Stepwise edits to a minibinder against an Aliiroseovarius DUF218 protein

The target is a DUF218 domain-containing protein from Aliiroseovarius.

Target sequence: MVLGAKLTPDGRATGALRRRAGHAAQLWHRGEIDLIVVSGGVPQSGITEASAMAELLRETGVAGERIILEGQARNTWENIALSRPLIPVGAEITLITDSYHAPRARLMARRQGVRVRVDCPSDRHTPLPLRLQSRLREAAAMLYYLFLGPRL

Starting binder sequence: GEEEEDEDYEGVDPELRRAERRRIYRELMRLLRELLAAFRRGEPASRAEVRRIGRELNDIIDRNRINHALDTLKIIILLILIYIEMRLRAEEAA

The predicted pose of the binder on its target:
């Protein structure tokens, strides 16, 4: 399960999308995963996040029949909720997102009763101040979601 | 500002990046003002509206998590949402 990130304003995959798709492709080529659900439905210039990731995966040689698009999700909660039915019951689920977002994404999966293992691409390309800022924002978001609980 | 350091937007026209930042900022600020106005009314009927707007603000923050230029504002808004939810829960328990 690969979580979407925003497209650029001109409809291209951001570096975040490219890195997540590339990470999924590496796991697939190593035989660590065998089915890839790409999730994200926010269109930009007629292109969804899911379709952009699927294109990137095909370019890396992932078999097209192993790529499932979830093209309706508008947020992280929906990425998980709408992707889960596309995955066989009893399958082990690897969740791929950015490392700073992984704790909140894992919480959202747990709140939906979806057991996941998280596997993130490296963030060493991002300057340390930005990495810290993202983690601080996610910590605040985690606190907010803890107060909301099942009221999501 | 932080757009020059953001590798996720490599190759994107700098003006398009700035326009996106301005659009997100305006949307967040509009909703924050609506949230605070609804909260100031203090009526039980306004509590559902406050929570709805708060969820909308959070969804915008989540959708734009890779745009670091506004992370300080996003953090401030999230802290405001937490404070407001604490206040609403205290009022409902009373």
């Amino acid at each position: 399960m690969v979580l979407g990130a925003k497209l650029t304003p001109d409809g291209r995959a951001t570096g975040a999308l490219r890195r997540r798709a590339g990470h999924a492709a590496q796991l697939w080529h190593r035989g660590e995963i065998d089915l890839i659900v790409v999730s994200g439905g926010v269109p930009q210039s007629g292109i969804t996040e899911a379709s952009a990731m699927a294109e990137l995966l095909r370019e890396t040689g992932v078999a097209g029949e192993r790529i499932i698009l979830e093209g309706q999700a508008r947020n992280t909660w929906e990425n998980i909720a709408l992707s889960r039915p596309l995955i066989p019951v009893g399958a082990e689920i690897t969740l791929i997102t950015d490392s700073y977002h992984a704790p909140r994404a894992r919480l959202m999966a747990r709140r939906q009763g979806v057991r996941v293992r998280v596997d993130c691409p490296s963030d060493r390309h991002t300057p340390l101040p930005l990495r810290l800022q993202s983690r601080l924002r996610e910590a605040a978001a985690m606190l907010y979601y803890l107060f909301l609980g099942p009221r999501l | 500002g932080e757009e020059e350091e953001d590798e996720d937007y490599e190759g994107v026209d700098p003006e398009l990046r700035r326009a996106e930042r301005r659009r997100i900022y305006r949307e967040l600020m509009r909703l924050l003002r609506e949230l605070l106005a609804a909260f100031r009314r203090g009526e039980p009927a306004s509590r559902a509206e406050v929570r709805r707007i708060g969820r909308e603000l959070n969804d915008i923050i989540d959708r734009n998590r890779i745009n670091h230029a506004l992370d300080t504002l996003k953090i401030i808004i999230l802290l405001i949402l937490i404070y407001i939810e604490m206040r609403l829960r205290a009022e409902e328990a009373a």

All structures and effects described here are computed predictions, and no binding was measured.

Step 1 makes the edit E85I, and the predicted effect is neutral. Glu85, in the binder's third helix, rests against the target's Phe147, and isoleucine does the same, so this contact appears not to need a charge. The starting design remains the running best.

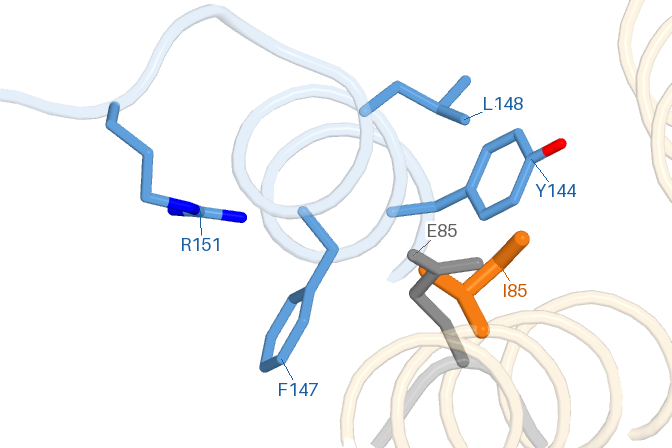
E85I near target Tyr144, Phe147, Leu148 and Arg151, with the old side chain in gray, the new one in orange and target residues in blue. These views use one predicted model apiece and draw its polar contacts as dashes; only those that persist from model to model count as bonds in the text.

In step 2, D8L leaves the modelled interaction about as strong as before. Asp8, in the binder's N-terminal loop, hydrogen-bonds to the backbone of target Gly15 and Ala16 and forms a salt bridge with Arg19. Leucine only grazes target Thr14 and Gly15. The contacts do not explain why this loss costs so little, and the edit is dropped.

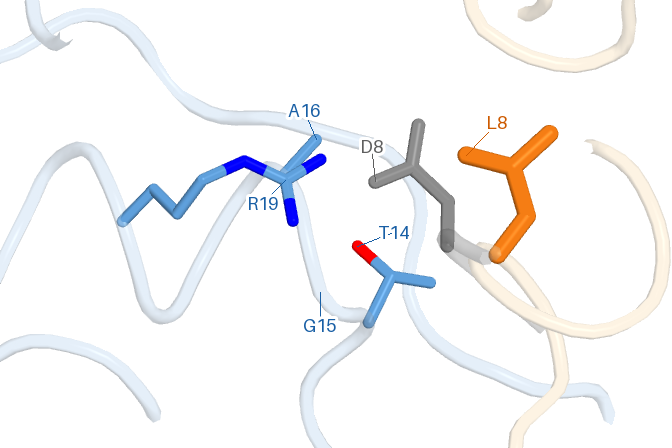
D8L beside target Thr14, Gly15, Ala16 and Arg19.

Step 3 introduces I66N, which is computed to be favorable. Ile66, in the loop joining the binder's second and third helices, lies against target Lys6 and Thr14. Asparagine instead touches target Ala5 and hydrogen-bonds to Arg20, Asp98 and Tyr100, while the binder's Arg65 gains a backbone hydrogen bond to that tyrosine. An amide, able to both donate and accept hydrogen bonds, probably suits this polar site better than a hydrocarbon does. This design becomes the running best.

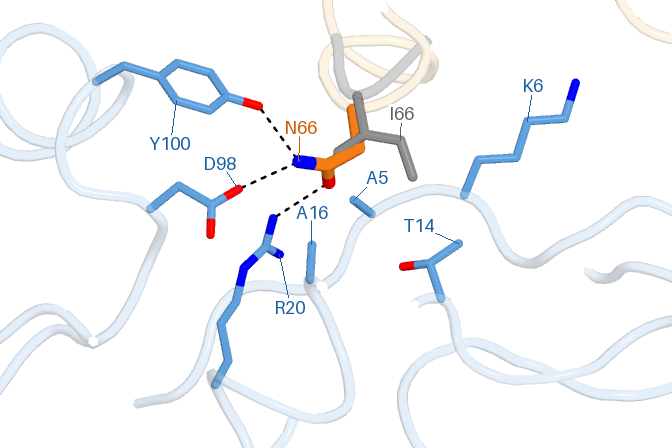
I66N among target Ala5, Lys6, Thr14, Arg20, Asp98 and Tyr100.

Step 4 combines G54R + D62L + R65Q + K74E, and the predicted effect is strongly negative. No reliable binding arrangement emerges, so only the old contacts can be described. In the binder's second helix, Gly54 makes a backbone hydrogen bond to target Tyr144, and Asp62 bonds to target Thr76 and Arg104. Binder Arg65 lies against target Tyr100 and His101, and binder Lys74 against Arg137. Leucine cannot reproduce the polar bonds of Asp62, a plausible cause, but the edits cannot be separated here. The set is discarded.

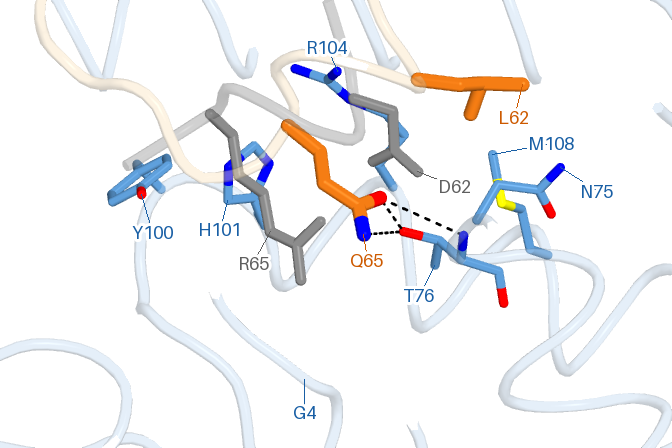
R65Q and D62L with target Thr76, Tyr100, His101 and Arg104.

With L81M in step 5, the predicted strength hardly moves. Leucine and methionine, both nonpolar and similar in size, each meet target Tyr144 from the third helix. The binder's His68 loses touch with target Leu130 at no evident cost. Leu81 stays.

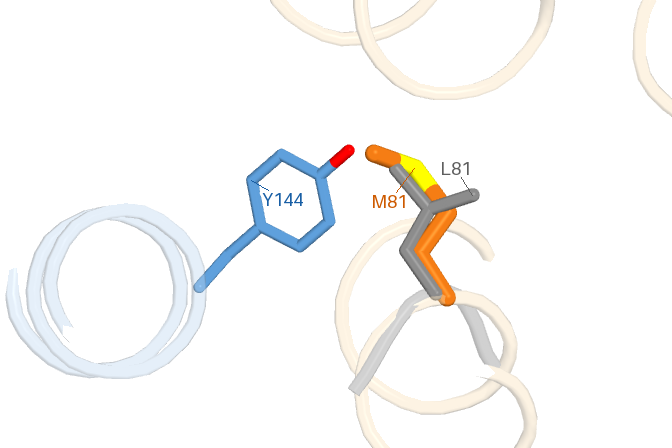
L81M next to target Tyr144.

For G54V + R63E + L78F + R89V in step 6, the modelled interaction gets much weaker. Binder Val54 leans on target Tyr144 without glycine's backbone hydrogen bond. Glu63 still touches target Val42, and Phe78 keeps leucine's contacts with target Ala140, Ala141 and Tyr144. Val89 loses arginine's hold on both the backbone and the side chain of target Phe147 and only brushes Arg151, and the binder's Met86 also leaves Phe147. Loosening this end of the third helix may outweigh new contacts elsewhere, such as a hydrogen bond from binder Asn58 to target Tyr145, although no edit is isolated. None is kept.

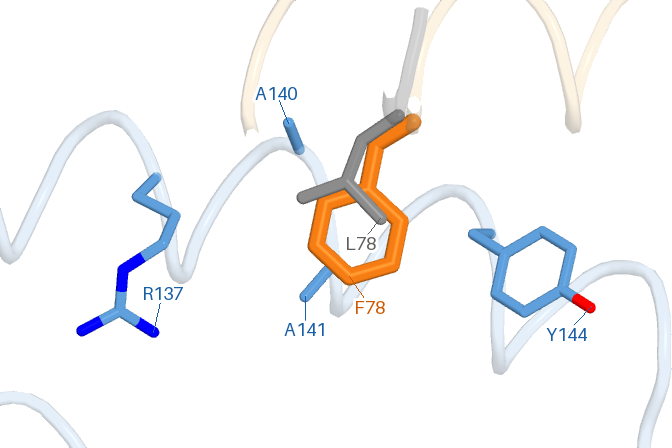
L78F facing target Arg137, Ala140, Ala141 and Tyr144.

Step 7, V12D, is computed to be neutral. In the binder's N-terminal loop, aspartate touches target Thr8 as valine does. A few light contacts shift elsewhere, including the loss of one between binder Glu20 and target Pro9. The position seems tolerant of charge, and Val12 is retained.

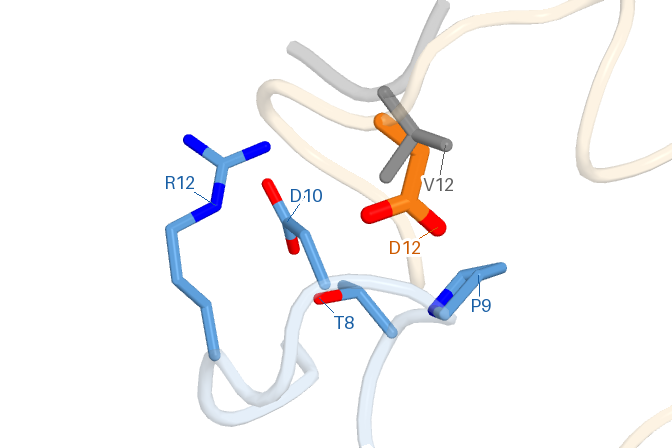
V12D near target Thr8, Pro9, Asp10 and Arg12.

In step 8 the edit is N58F, and the modelled interaction gets stronger. From the second helix, Asn58 reaches only target Tyr144, whereas phenylalanine also contacts Arg104, Met108 and Ala141. The ring probably fills a largely nonpolar hollow that the smaller amide leaves open, more than making up for binder Leu78 losing contact with Tyr144. The edit joins I66N in the running best.

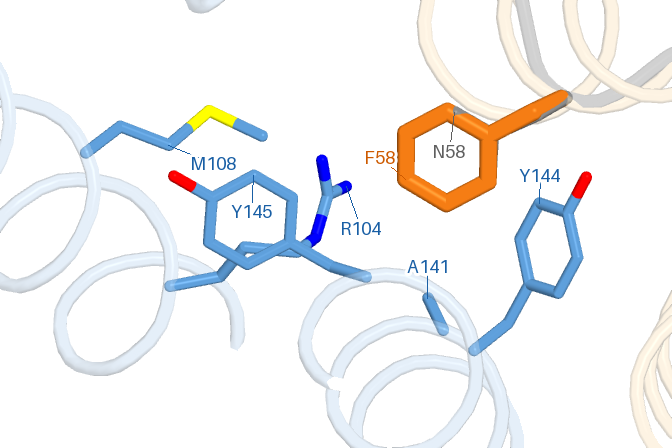
N58F among target Arg104, Met108, Ala141, Tyr144 and Tyr145.

Step 9 tests A48P, with no appreciable predicted effect. Neither residue makes lasting contact with the target from this position in the second helix. A salt bridge that the running best forms between binder Glu85 and target Arg151 disappears without apparent penalty. The edit is not carried forward.

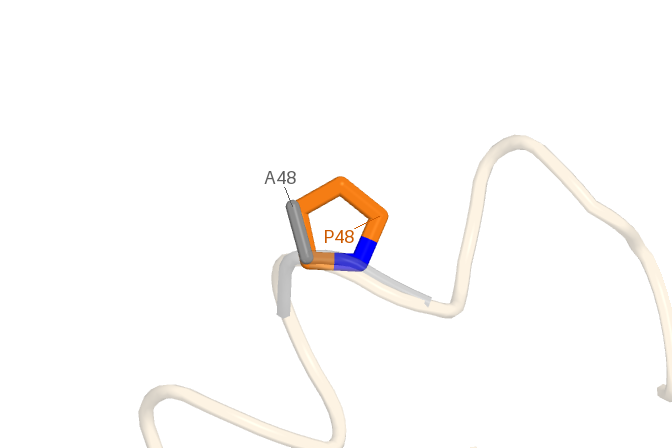
A48P, with no target residue close enough to be drawn.

E85P, in step 10, is computed to be highly unfavorable. Glutamate's contact with target Phe147 and its salt bridge with Arg151 give way to a contact between proline and target Leu148. The lost charge is an unlikely explanation, since isoleucine is tolerated here and step 9 also loses the bridge. More probably, proline, which lacks a backbone amide hydrogen, distorts the third helix where it meets Phe147. Glu85 is kept.

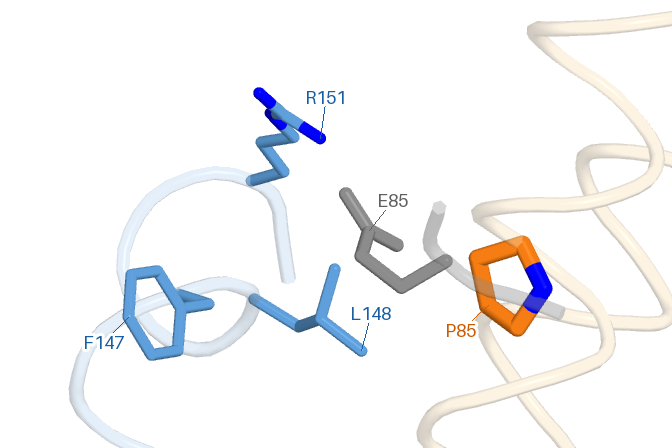
E85P beside target Phe147, Leu148 and Arg151.

Step 11 applies G54F + H68W + I75E + R89D, and its predicted effect is negative by a wide margin. The binder cannot be placed on the target with any certainty. In the running best, Gly54 skims target Tyr144, His68 touches target Leu130 and hydrogen-bonds to Ser134, Ile75 lies along target Leu136 and Arg137, and Arg89 holds target Phe147. The larger rings may crowd the interface, and the acids may replace useful contacts, but individual effects are unresolved. The running best is unchanged.

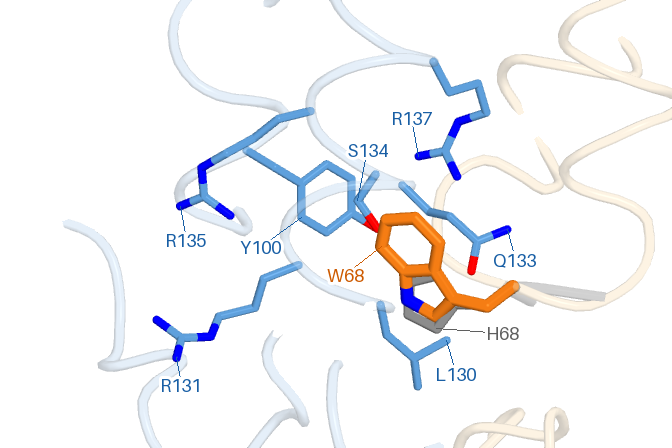
H68W laid onto the earlier design's pose, near target Tyr100, Leu130, Gln133, Ser134 and Arg137.

Step 12 makes D62K alone, and the modelled interaction becomes far weaker. Again there is no trustworthy placement of the binder. Asp62 hydrogen-bonds to the backbone and side chain of target Thr76 and pairs with Arg104. Lysine cannot accept those bonds and would bring a positive charge toward the arginine. Together with step 4, this suggests that the aspartate is an anchor, and it stays.

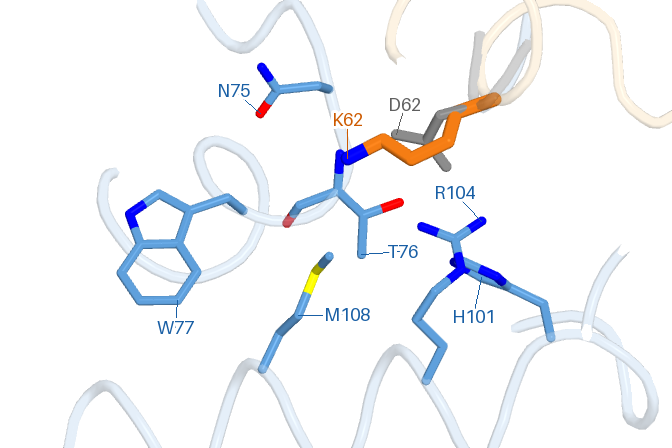
D62K laid onto the earlier design's pose, near target Asn75, Thr76, His101 and Arg104.

In step 13, R65Q + D71N + K74M + I75T has a positive predicted effect. Binder Arg65 sits near the like-charged target Arg20. Glutamine gives up a bond to target Gly4 but hydrogen-bonds to Arg20 and His101 and keeps the backbone bonds to Tyr100 and Arg137. At the start of the third helix, Asn71 trades aspartate's salt bridge with target Arg137 for hydrogen bonds to that residue and Ser134. Met74 lies against the same arginine without lysine's charge, and Thr75 stays beside it while losing target Leu136. The binder's Asn66 also switches its hydrogen bonds from target Arg20, Asp98 and Tyr100 to Thr14 and the backbone of Lys6.

Relief of repulsion near the target's arginines is a reasonable explanation, though the credit belongs to the set as a whole. The presence of R65Q here suggests that it is not by itself responsible for the result of step 4. All four edits enter the running best.

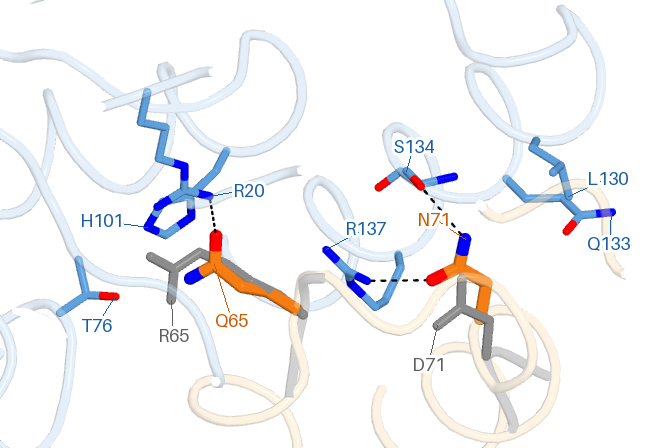
R65Q and D71N with target Arg20, His101, Gln133, Ser134 and Arg137.

Step 14 repeats L81M on this new background, and the computed effect is negligible. Methionine again takes over leucine's contact with target Tyr144, while binder Leu16 slips away from target Pro9. Either side chain appears adequate, and leucine remains.

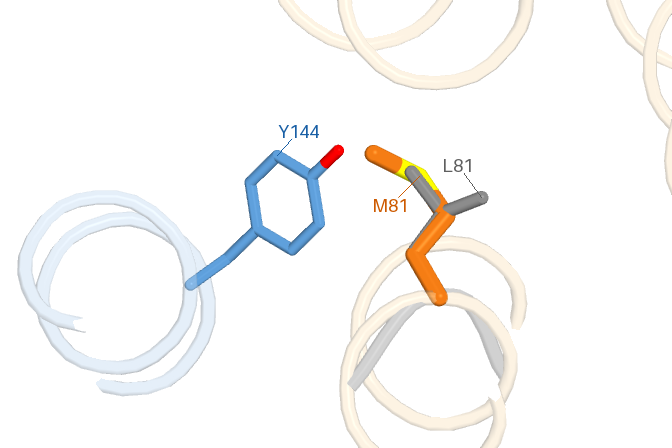
L81M alongside target Tyr144.

After E7M in step 15, the modelled interaction is essentially unchanged. Glu7, in the binder's N-terminal loop, forms a salt bridge with target Arg19 and rests on His125. Methionine loses the bridge and only skims the histidine, which suggests that these contacts contribute little. The edit is set aside.

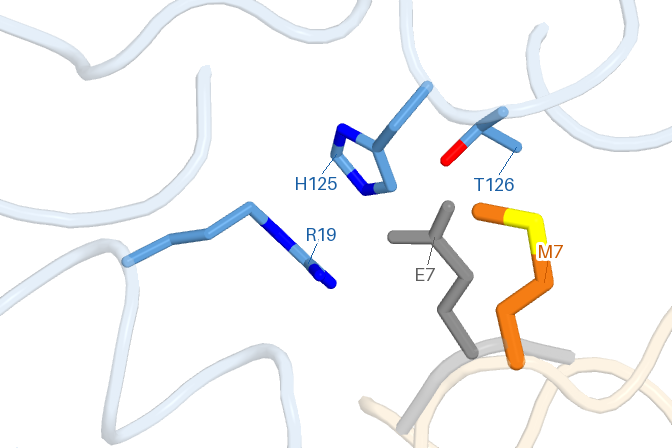
E7M near target Arg19, His125 and Thr126.

Step 16 brings T72R, computed to be neither favorable nor unfavorable. Thr72, in the third helix, has no persistent target contact, and the longer arginine just reaches target Gln133. Binder Leu78 regains its contact with target Tyr144 without evident benefit. Thr72 is retained.

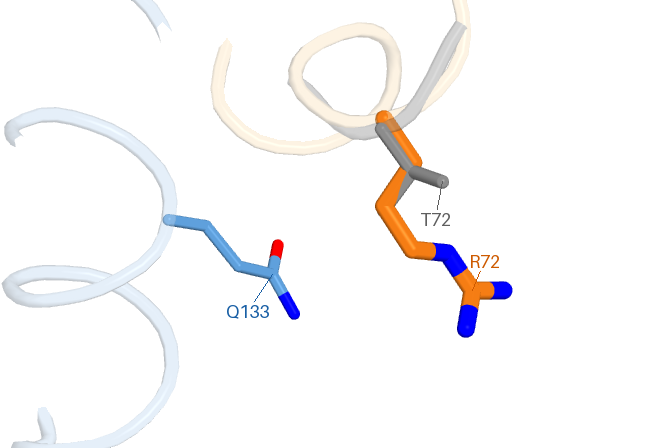
T72R beside target Gln133.

In step 17, the predicted effect of E7A is neutral. Alanine keeps neither of glutamate's contacts with target Arg19 and His125. As with methionine, the loss seems to matter little, and the running best stands.

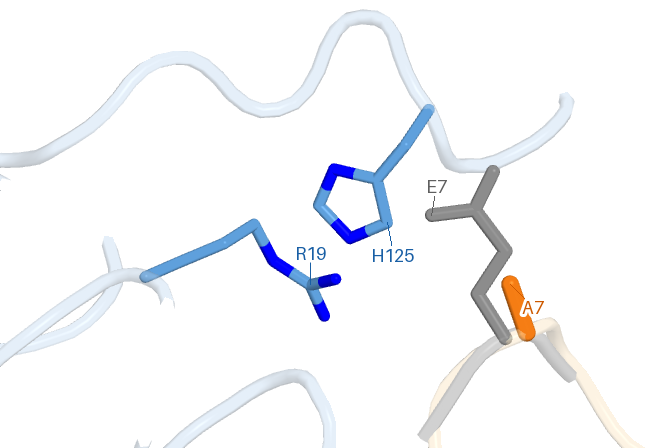
E7A near target Arg19 and His125.

The best design overall is that of step 13, carrying N58F + R65Q + I66N + D71N + K74M + I75T. Its modelled interaction is much stronger than that of the starting design, and its interface is predicted with confidence.

Final binder sequence: GEEEEDEDYEGVDPELRRAERRRIYRELMRLLRELLAAFRRGEPASRAEVRRIGRELFDIIDRNQNNHALNTLMTIILLILIYIEMRLRAEEAA

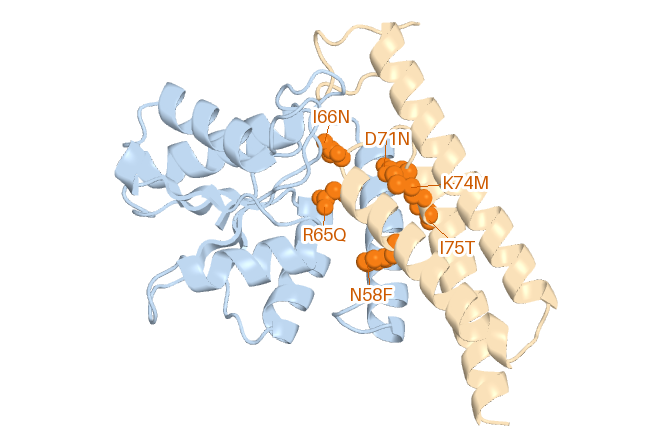
The final complex, with the target in pale blue, the binder in pale orange and side chains that differ from the start as orange spheres.

Against this target, the predictions favor an interface centered on the binder's second and third helices and the loop between them. They favor an aromatic ring at binder position 58 for the patch around target Met108 and Tyr144, aspartate at 62 for target Thr76 and Arg104, and asparagine at 66 for the polar site near target Lys6 and Thr14. Uncharged residues at binder positions 65, 71, 74 and 75 are favored as a group around target Arg20 and Arg137. Binder Leu78, Leu81, Ile82, Met86 and Arg89 cover the target surface from Ala140 to Phe147, although among these only position 81 is varied alone.

Binder positions 7, 8, 12, 48 and 72 tolerate the edits tried, with no predicted gain. The predictions argue against lysine at 62 and proline at 85. With less certainty, because these edits appear only in combinations, they also discourage replacing the binder's Gly54 or Arg89.